A histidine, whose ring can both stack and form hydrogen bonds, stood among the helices of the site on the target, a tetratricopeptide repeat protein from Actinomycetes. Nothing here rests on a binding experiment: every structure and every outcome was computed.

The target sequence was: MDSRIERSRQLYERMAFDGDGSGLPIAERELDGVEADLALARGRLAHGRFLRDGQEDPQELAFFARAAELYEALDDSRGAAEALLWIGIFHQFIRDDDDAAMPALHRSRELAEQAGDRLGLSYALRHLGIAEHRAGRLDTAREHLEESTRLRREVDFLPGVAANLVGLSYIAAAQGRRDDAMTAAAEAGRIAGSTGALAIARQAEEALIRI

The starting design, a 73-residue minibinder, was: GRLMTEEEYEAAYVLDNIVIPYTDSEEDFEEATKLLSDLLDYAKYGGGNIEVDEHLRKTRKLGKKVIKKFYRI

The two are predicted to dock like this:
């Protein structure tokens, strides 16, 4: 049993047997945290089913929105940032709507920064960069993806570095910087290969052929 | 001709540097080529067979489709 659920029972018993209801608001906040964690987890599972089947779960966005609402009310910046990141991803990839994604992605970036969550910040920056790349704002996209890459190296998230380098290779190619594009794609391939990230390795190989 | 707006410049760049070089669809390649030609004519002569807002919407749709292939998530 989750320790927060057990504590809520103990705080109820303090009221019921000792007449001390001062813990009831504390119990409510802890249970809101349990609900937030559960909603976030269910949202991720809904996303996983979309990746498996290609079928959108109509509850996915609602799970992430509930998690974000609860985490923000609890001042849990790390949890809120993650839930908002998933809202952005939902709009960006399931609904193919970068404009709808942007408010959630910007807020996720702010909260990840506030929480000191470098990995989370790297995800928000990557998805901002993808949106900017899709809009043709290549300098801004490059800046966000480069910062995401720096953060991912700092936390040793090497498959994530390789994934970003694939995107950066196509940005460089679009900007006429072919040598930089080939260098980024080759590095992505080396990192993806050494870490066993086979799907990213295939993307890097494709970039080397197409650029 | 007149100066292109920032949005028109971005659209031309997406068509010329993202969609045309990297699309796997012959139909999308032909559409992108026509959209680029129409946009450049509109910029140069102030005329053409397009509403600028619809042209930008079509360009963004094509760009999103191609760039989705560059990223896993």
């Amino acid at each position: 049993m989750d320790s927060r659920i057990e504590r809520s029972r103990q705080l109820y018993e303090r009221m019921a047997f000792d007449g001390d209801g001062s813990g009831l608001p504390i119990a409510e906040r802890e249970l809101d945290g349990v609900e937030a964690d559960l909603a976030l987890a269910r949202g991720r599972l809904a996303h996983g089913r979309f990746l498996r089947d290609g079928q959108e779960d109509p509850q996915e966005l609602a799970f992430f929105a509930r998690a974000a609402e609860l985490y923000e009310a609890l001042d849990d910046s790390r949890g809120a940032a993650e839930a908002l990141l998933w809202i952005g991803i939902f709009h960006q990839f399931i609904r193919d709507d970068d404009d709808a994604a942007m408010p959630a992605l910007h807020r996720s970036r702010e909260l990840a920064e506030q929480a000191g969550d470098r990995l989370g910040l790297s995800y928000a920056l990557r998805h901002l960069g993808i949106a900017e790349h899709r809009a043709g704002r290549l300098d801004t996209a490059r800046e966000h993806l480069e910062e995401s890459t720096r953060l991912r190296r700092e936390v040793d998230f090497l498959p994530g570095v390789a994934a970003n380098l694939v995107g950066l290779s196509y940005i460089a190619a679009a900007q006429g910087r072919r040598d930089d594009a080939m260098t980024a794609a080759a590095e992505a391939g080396r990192i993806a290969g050494s870490t066993g990230a086979l799907a990213i390795a295939r993307q890097a190989e494709e970039a080397l052929i197409r650029i | 001709g007149r100066l292109m707006t920032e949005e028109e410049y971005e659209a031309a760049y997406v068509l010329d540097n993202i969609v045309i070089p990297y699309t796997d669809s012959e139909e999308d390649f032909e559409e992108a080529t026509k959209l680029l030609s129409d946009l450049l004519d509109y910029a140069k002569y102030g005329g053409g067979n397009i509403e600028v807002d619809e042209h930008l919407r079509k360009t963004r749709k094509l760009g999103k489709k191609v760039i989705k292939k560059f990223y896993r998530i």

All mutations were made in the binder, and each mutant was built on and compared with the best design so far, the incumbent.

The first mutant combined p.Ile18Gln with p.Phe70Val and ranked worse. It made a hydrophobic position in helix 1 polar and removed an aromatic ring from helix 3. Neither it nor the starting design could be placed reliably on the target, so contacts offered no explanation.

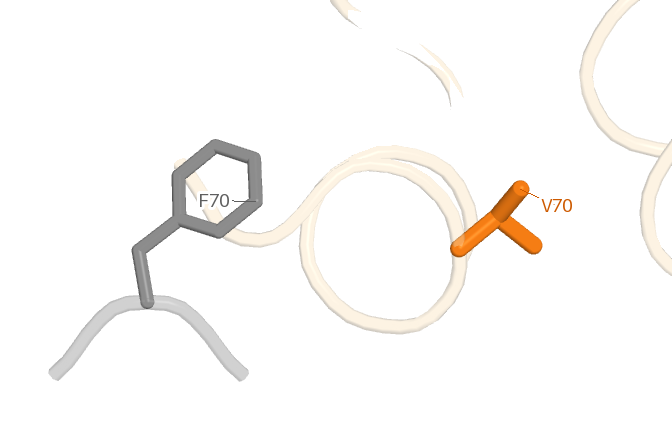
Close-up of p.Phe70Val with the old binder laid onto the new pose, the old side chain gray and the new one orange; target residues, blue where drawn, are too distant to appear. In every panel, a dashed line is a polar contact in that particular model; the text counts only contacts that most of the models share.

A predicted loss followed p.Val14Ile, p.Tyr22Asp and p.Tyr71Asn. A branched side chain grew slightly, while tyrosines in helices 1 and 3 gave way to small polar residues. The binding mode remained undefined.

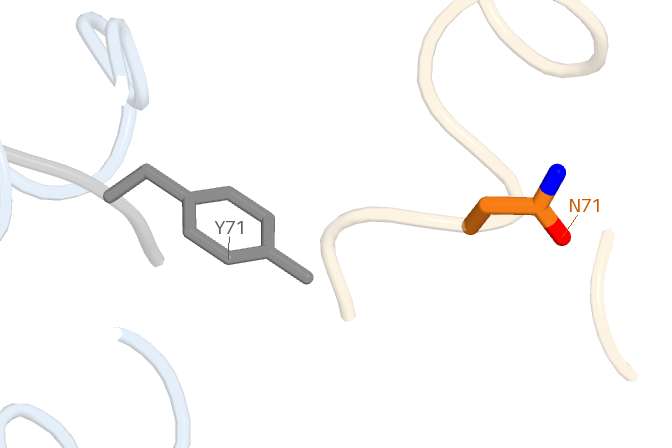
The p.Tyr71Asn mutation, with the old binder laid onto the new pose and no target residue near enough to draw.

Together, p.Ile67Arg, p.Lys68Met and p.Tyr71Phe ranked worse. They moved a positive charge one place along helix 3 and deleted a hydroxyl, but there was no dependable complex in which to trace the effects.

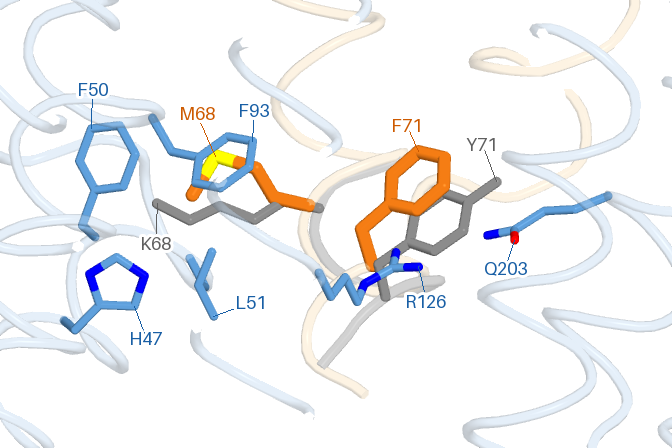
The p.Tyr71Phe and p.Lys68Met mutations, with the old binder laid onto the new pose, among target residues including His47, Phe50 and Phe93.

The pair p.Val14Phe and p.Asp24Trp gave a predicted loss. Added aromatic bulk in helix 1 and the following loop left the binder's placement unresolved, and the starting design remained the incumbent.

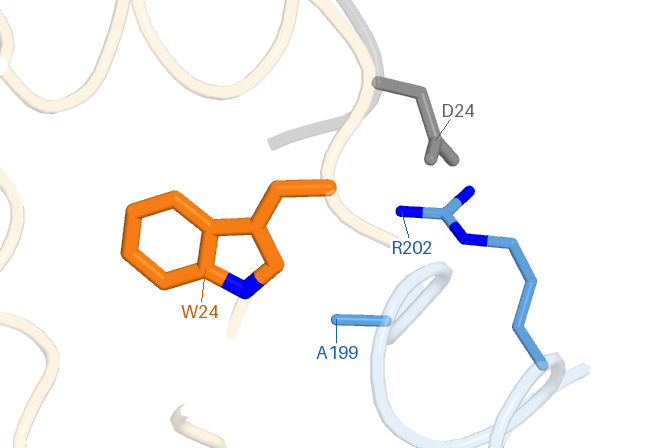
The p.Asp24Trp mutation with target Ala199 and Arg202, the old binder laid onto the new pose.

The mutant carrying p.Met4Ile, p.Tyr13Phe and p.Glu31Leu ranked better and became the incumbent. A well-defined complex now appeared, in which binder Phe13 in helix 1 rested against target Leu138 and Ala174. A ring without a hydroxyl plausibly suited these nonpolar partners. Binder Ile4 and Leu31 made no lasting target contact, but they might have influenced the fold, so the credit belonged to the set.

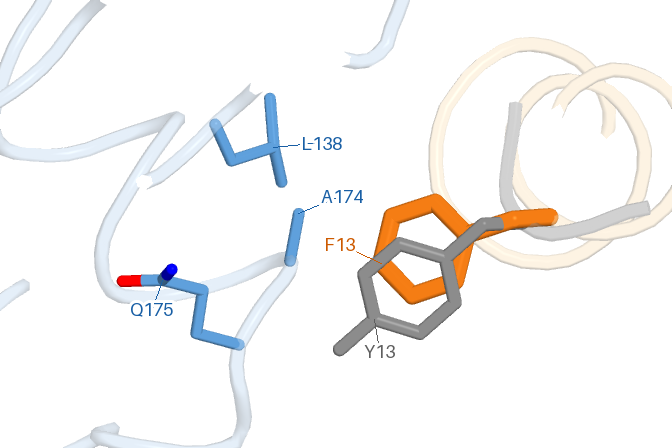
The p.Tyr13Phe mutation beside target Leu138, Ala174 and Gln175.

On its own, p.Phe70Tyr ranked worse. Binder Phe70 had lain against target His133 and Tyr170, whereas the tyrosine mutant had no reliable placement. The only addition was a hydroxyl, which suggested that this aromatic patch lacked either the room or a hydrogen-bond partner for it.

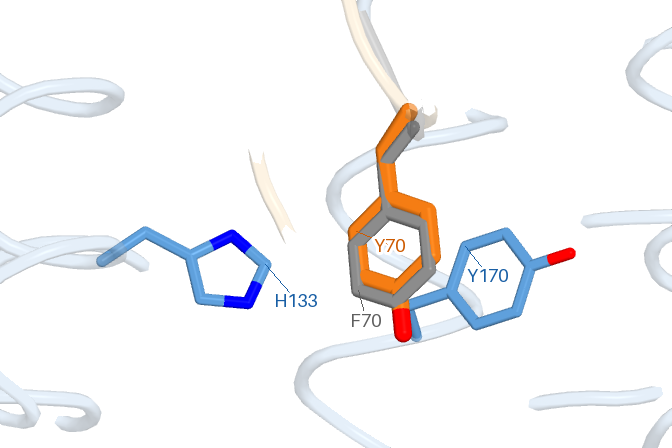
The p.Phe70Tyr mutation with target His133 and Tyr170.

Combining p.Tyr71Phe with p.Arg72Pro brought a large predicted loss. Binder Tyr71 had nestled among target Ile130, His133, Leu145 and Gly167, hydrogen bonding to His133, with a further backbone hydrogen bond to target Arg126. Binder Arg72 had made a backbone hydrogen bond to target Gln203. The mutant lost its defined pose. Phenylalanine lacks the hydroxyl that could engage the histidine, and proline restricts the backbone, so either might have been responsible.

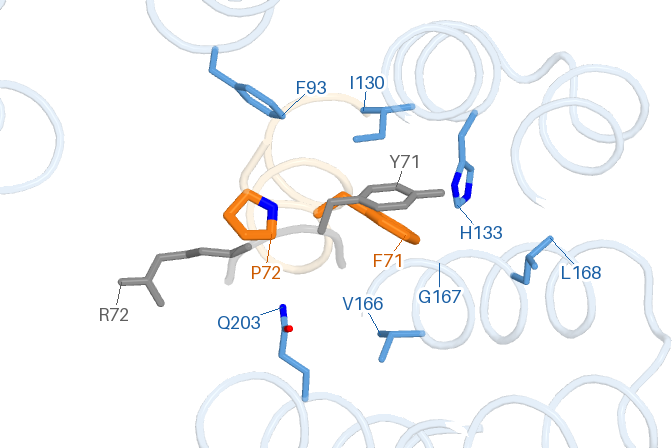
The p.Tyr71Phe and p.Arg72Pro mutations laid onto the earlier pose, with target residues including Ile130, His133, Gly167 and Gln203.

With p.Pro21Lys the design ranked far better, and the lysine was carried forward. Locally little changed: the proline had grazed target Arg210, and the lysine grazed Arg210 and Ile211. Elsewhere, binder Val14 gained packing against target Leu138 as binder Phe13 lost it, and binder Leu15 settled against target Ala135 and Gly136. Binder Asp24 escaped the like charge of target Glu206, while binder Tyr71 gave up its backbone hydrogen bond to target Arg126. Removing a proline may have let helix 1 seat differently, though the lysine's own charge could also have mattered.

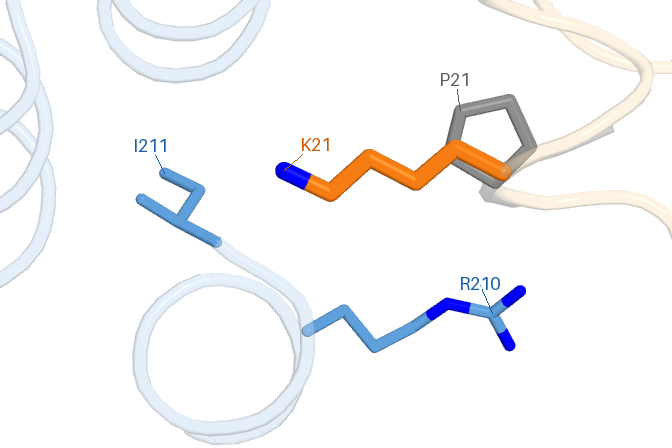
The p.Pro21Lys mutation near target Arg210 and Ile211.

A predicted gain came from p.Lys34Glu with p.Arg60Lys, and both entered the incumbent. Binder position 34 in helix 2 had no persistent target contact before or after. Binder Lys60 brushed target Asp99, where the arginine had made no steady contact. A weak charge attraction was conceivable, but so light a touch explained little, and neither mutation was tested alone.

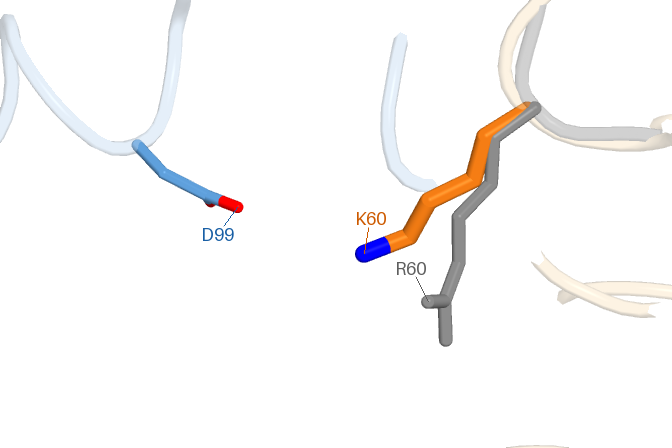
The p.Arg60Lys mutation with target Asp99.

The mutant with p.Lys21Ile and p.Lys68Tyr ranked far worse. Both lysines had been peripheral, binder Lys21 skimming target Arg210 and Ile211, and binder Lys68 skimming target Phe93, Asp96 and Arg134. Even so, no trustworthy pose survived their replacement. These partly charged margins may have tolerated flexible lysines better than stiffer, more hydrophobic residues.

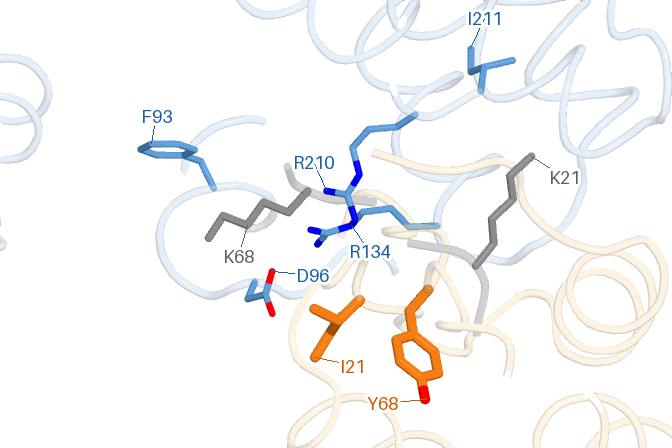
The p.Lys21Ile and p.Lys68Tyr mutations laid onto the earlier pose, with target Phe93, Asp96, Arg134, Arg210 and Ile211.

Introducing p.Lys69Asn and p.Arg72Thr left the ranking essentially unchanged. Binder Asn69 made a backbone hydrogen bond to target Gln203, which the lysine had only brushed. At binder position 72, glancing contacts with target Gln203 and Glu206 gave way to a backbone hydrogen bond to target Arg126. The new bonds may have merely replaced bonds to water, and the incumbent stayed.

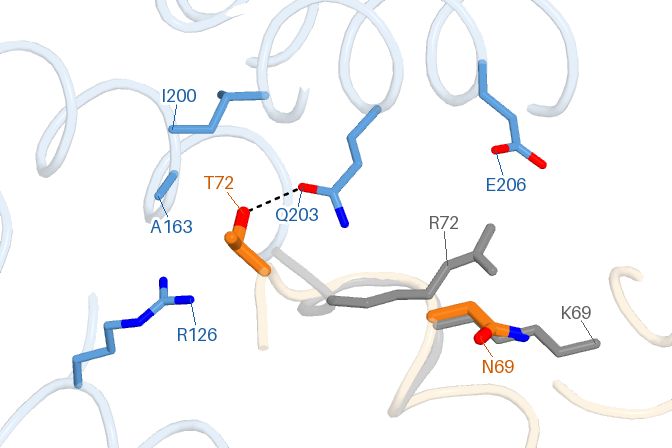
The p.Arg72Thr and p.Lys69Asn mutations with target residues including Arg126, Gln203 and Glu206.

The single mutation p.Leu15Tyr produced a predicted loss. The leucine had covered target Ala135 and Gly136; the tyrosine leaned on target Arg134 and Ala135 and hydrogen bonded to their backbone. Binder Lys64 also gained a salt bridge with target Asp98. However, binder Ala11 and Val14 lost their packing against target Gly136, as did binder Ile18 against target Ala174. The larger ring apparently won its polar contacts at the expense of the close fit of helix 1.

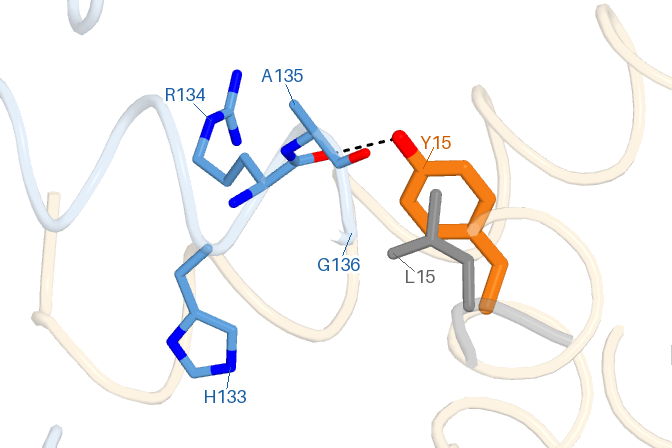
The p.Leu15Tyr mutation with target His133, Arg134, Ala135 and Gly136.

At the same position, p.Leu15Val ranked worse. The valine scarcely reached target Arg134, Ala135 and Gly136, and relief of the like-charge approach between binder Lys64 and target Arg134 did not compensate. Taken with the tyrosine result, this suggested that leucine was long enough to meet the surface without displacing its neighbours.

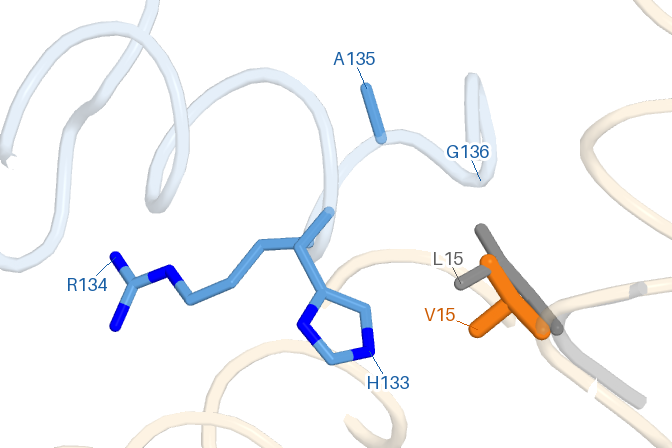
The p.Leu15Val mutation beside the target stretch from His133 to Gly136.

A large predicted loss accompanied p.Glu7Asn and p.Ala11Ile. Binder position 7 lost its faint contact with target Arg137, and binder Ile11 only grazed target Ala135 and Gly136, where the alanine had sat snugly on the glycine. The pose shifted. Binder Tyr71 gained packing against target Arg126, but binder Val14 lost its packing on target Gly136, binder Asp24 its salt bridge with target Arg210, and binder Lys64 its hydrogen bond to the backbone of target Asp96. Glycine lets a helix approach closely, so isoleucine may have acted as a wedge, although the lost negative charge could have contributed.

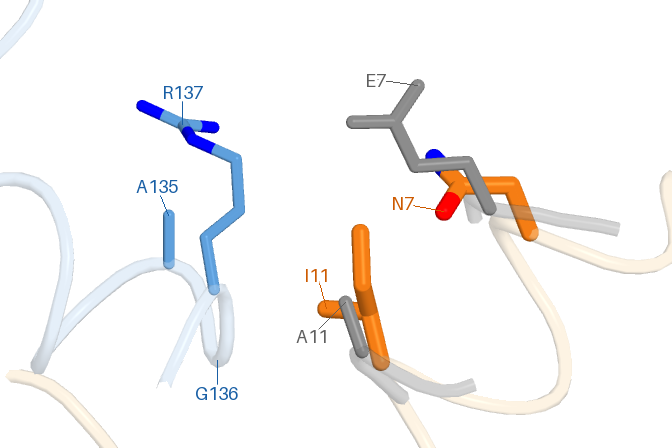
The p.Ala11Ile and p.Glu7Asn mutations with target Ala135, Gly136 and Arg137.

The mutant bearing p.Lys69Ser and p.Ile73Asn ranked about level with the incumbent and was not kept. The light contact at binder position 69 moved from target Gln203 to Arg210, and binder Asn73 brushed target Arg126 and Gln203, where the isoleucine had had no steady partner. A salt bridge formed between binder Lys68 and target Asp96 while that between binder Asp24 and target Arg210 broke, perhaps an even trade.

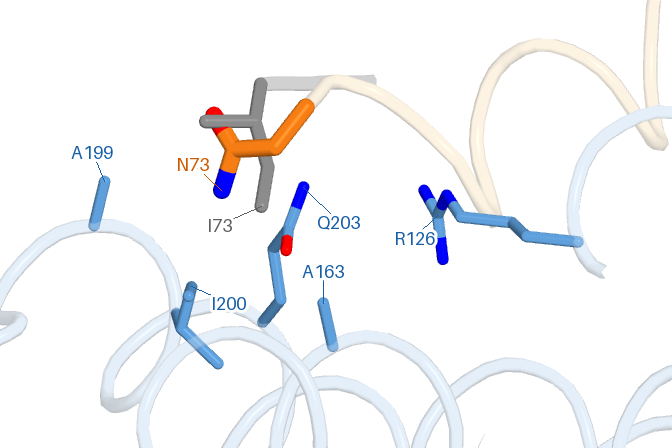
The p.Ile73Asn mutation with target residues including Arg126 and Gln203.

Pairing p.Lys21Ile with p.Lys64Arg ranked far worse. Binder Lys64 had lain against target Asp96 and Arg134, hydrogen bonding to the aspartate's backbone despite the arginine's like charge, and binder Lys21 had lightly touched target Arg210 and Ile211. The mutant could not be placed with confidence. A bulkier cation might have fitted poorly beside target Arg134, but p.Lys21Ile had now appeared in two large predicted losses, and neither mutation was isolated.

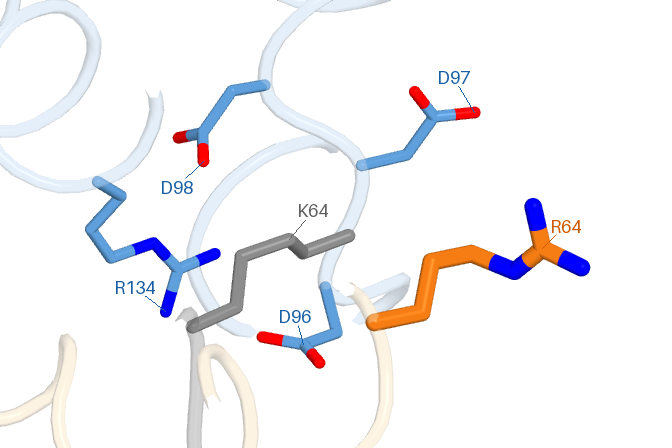
The p.Lys64Arg mutation laid onto the earlier pose, with target Asp96, Asp97, Asp98 and Arg134.

The best design overall carried p.Met4Ile, p.Tyr13Phe, p.Pro21Lys, p.Glu31Leu, p.Lys34Glu and p.Arg60Lys. It ranked far better than the start and had a confidently predicted interface.

Its sequence was: GRLITEEEYEAAFVLDNIVIKYTDSEEDFELATELLSDLLDYAKYGGGNIEVDEHLRKTKKLGKKVIKKFYRI

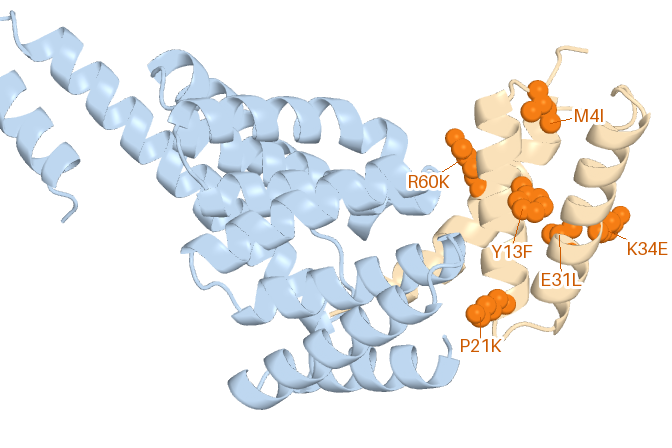
The whole final complex, with the target pale blue, the binder pale orange and side chains that differ from the start as orange spheres.

The predictions favored a binder that met this target with helices 1 and 3. Helix 3 surrounded target His133 with an aliphatic Ile67, a plain aromatic ring at Phe70, and Tyr71, which both packed and hydrogen bonded, while binder Lys64 reached the backbone of target Asp96. Helix 1 covered the target surface from Ala135 to Leu138 with a small Ala11 and the aliphatic Val14 and Leu15. Farther along, binder Ile18 met target Ala174, binder Tyr22 lay against target Tyr170 and Arg210, and binder Asp24 paired with that arginine. At binder position 21, lysine was much preferred to proline.

The predictions disfavored a hydroxyl on binder residue 70 and either tyrosine or valine at 15. Less certainly, because the mutations came in combinations, they disfavored isoleucine at 11 or 21 and loss of the hydroxyl at 71. Extra polar contacts at the rim brought no clear gain, and did not make up for disturbed packing along helix 1.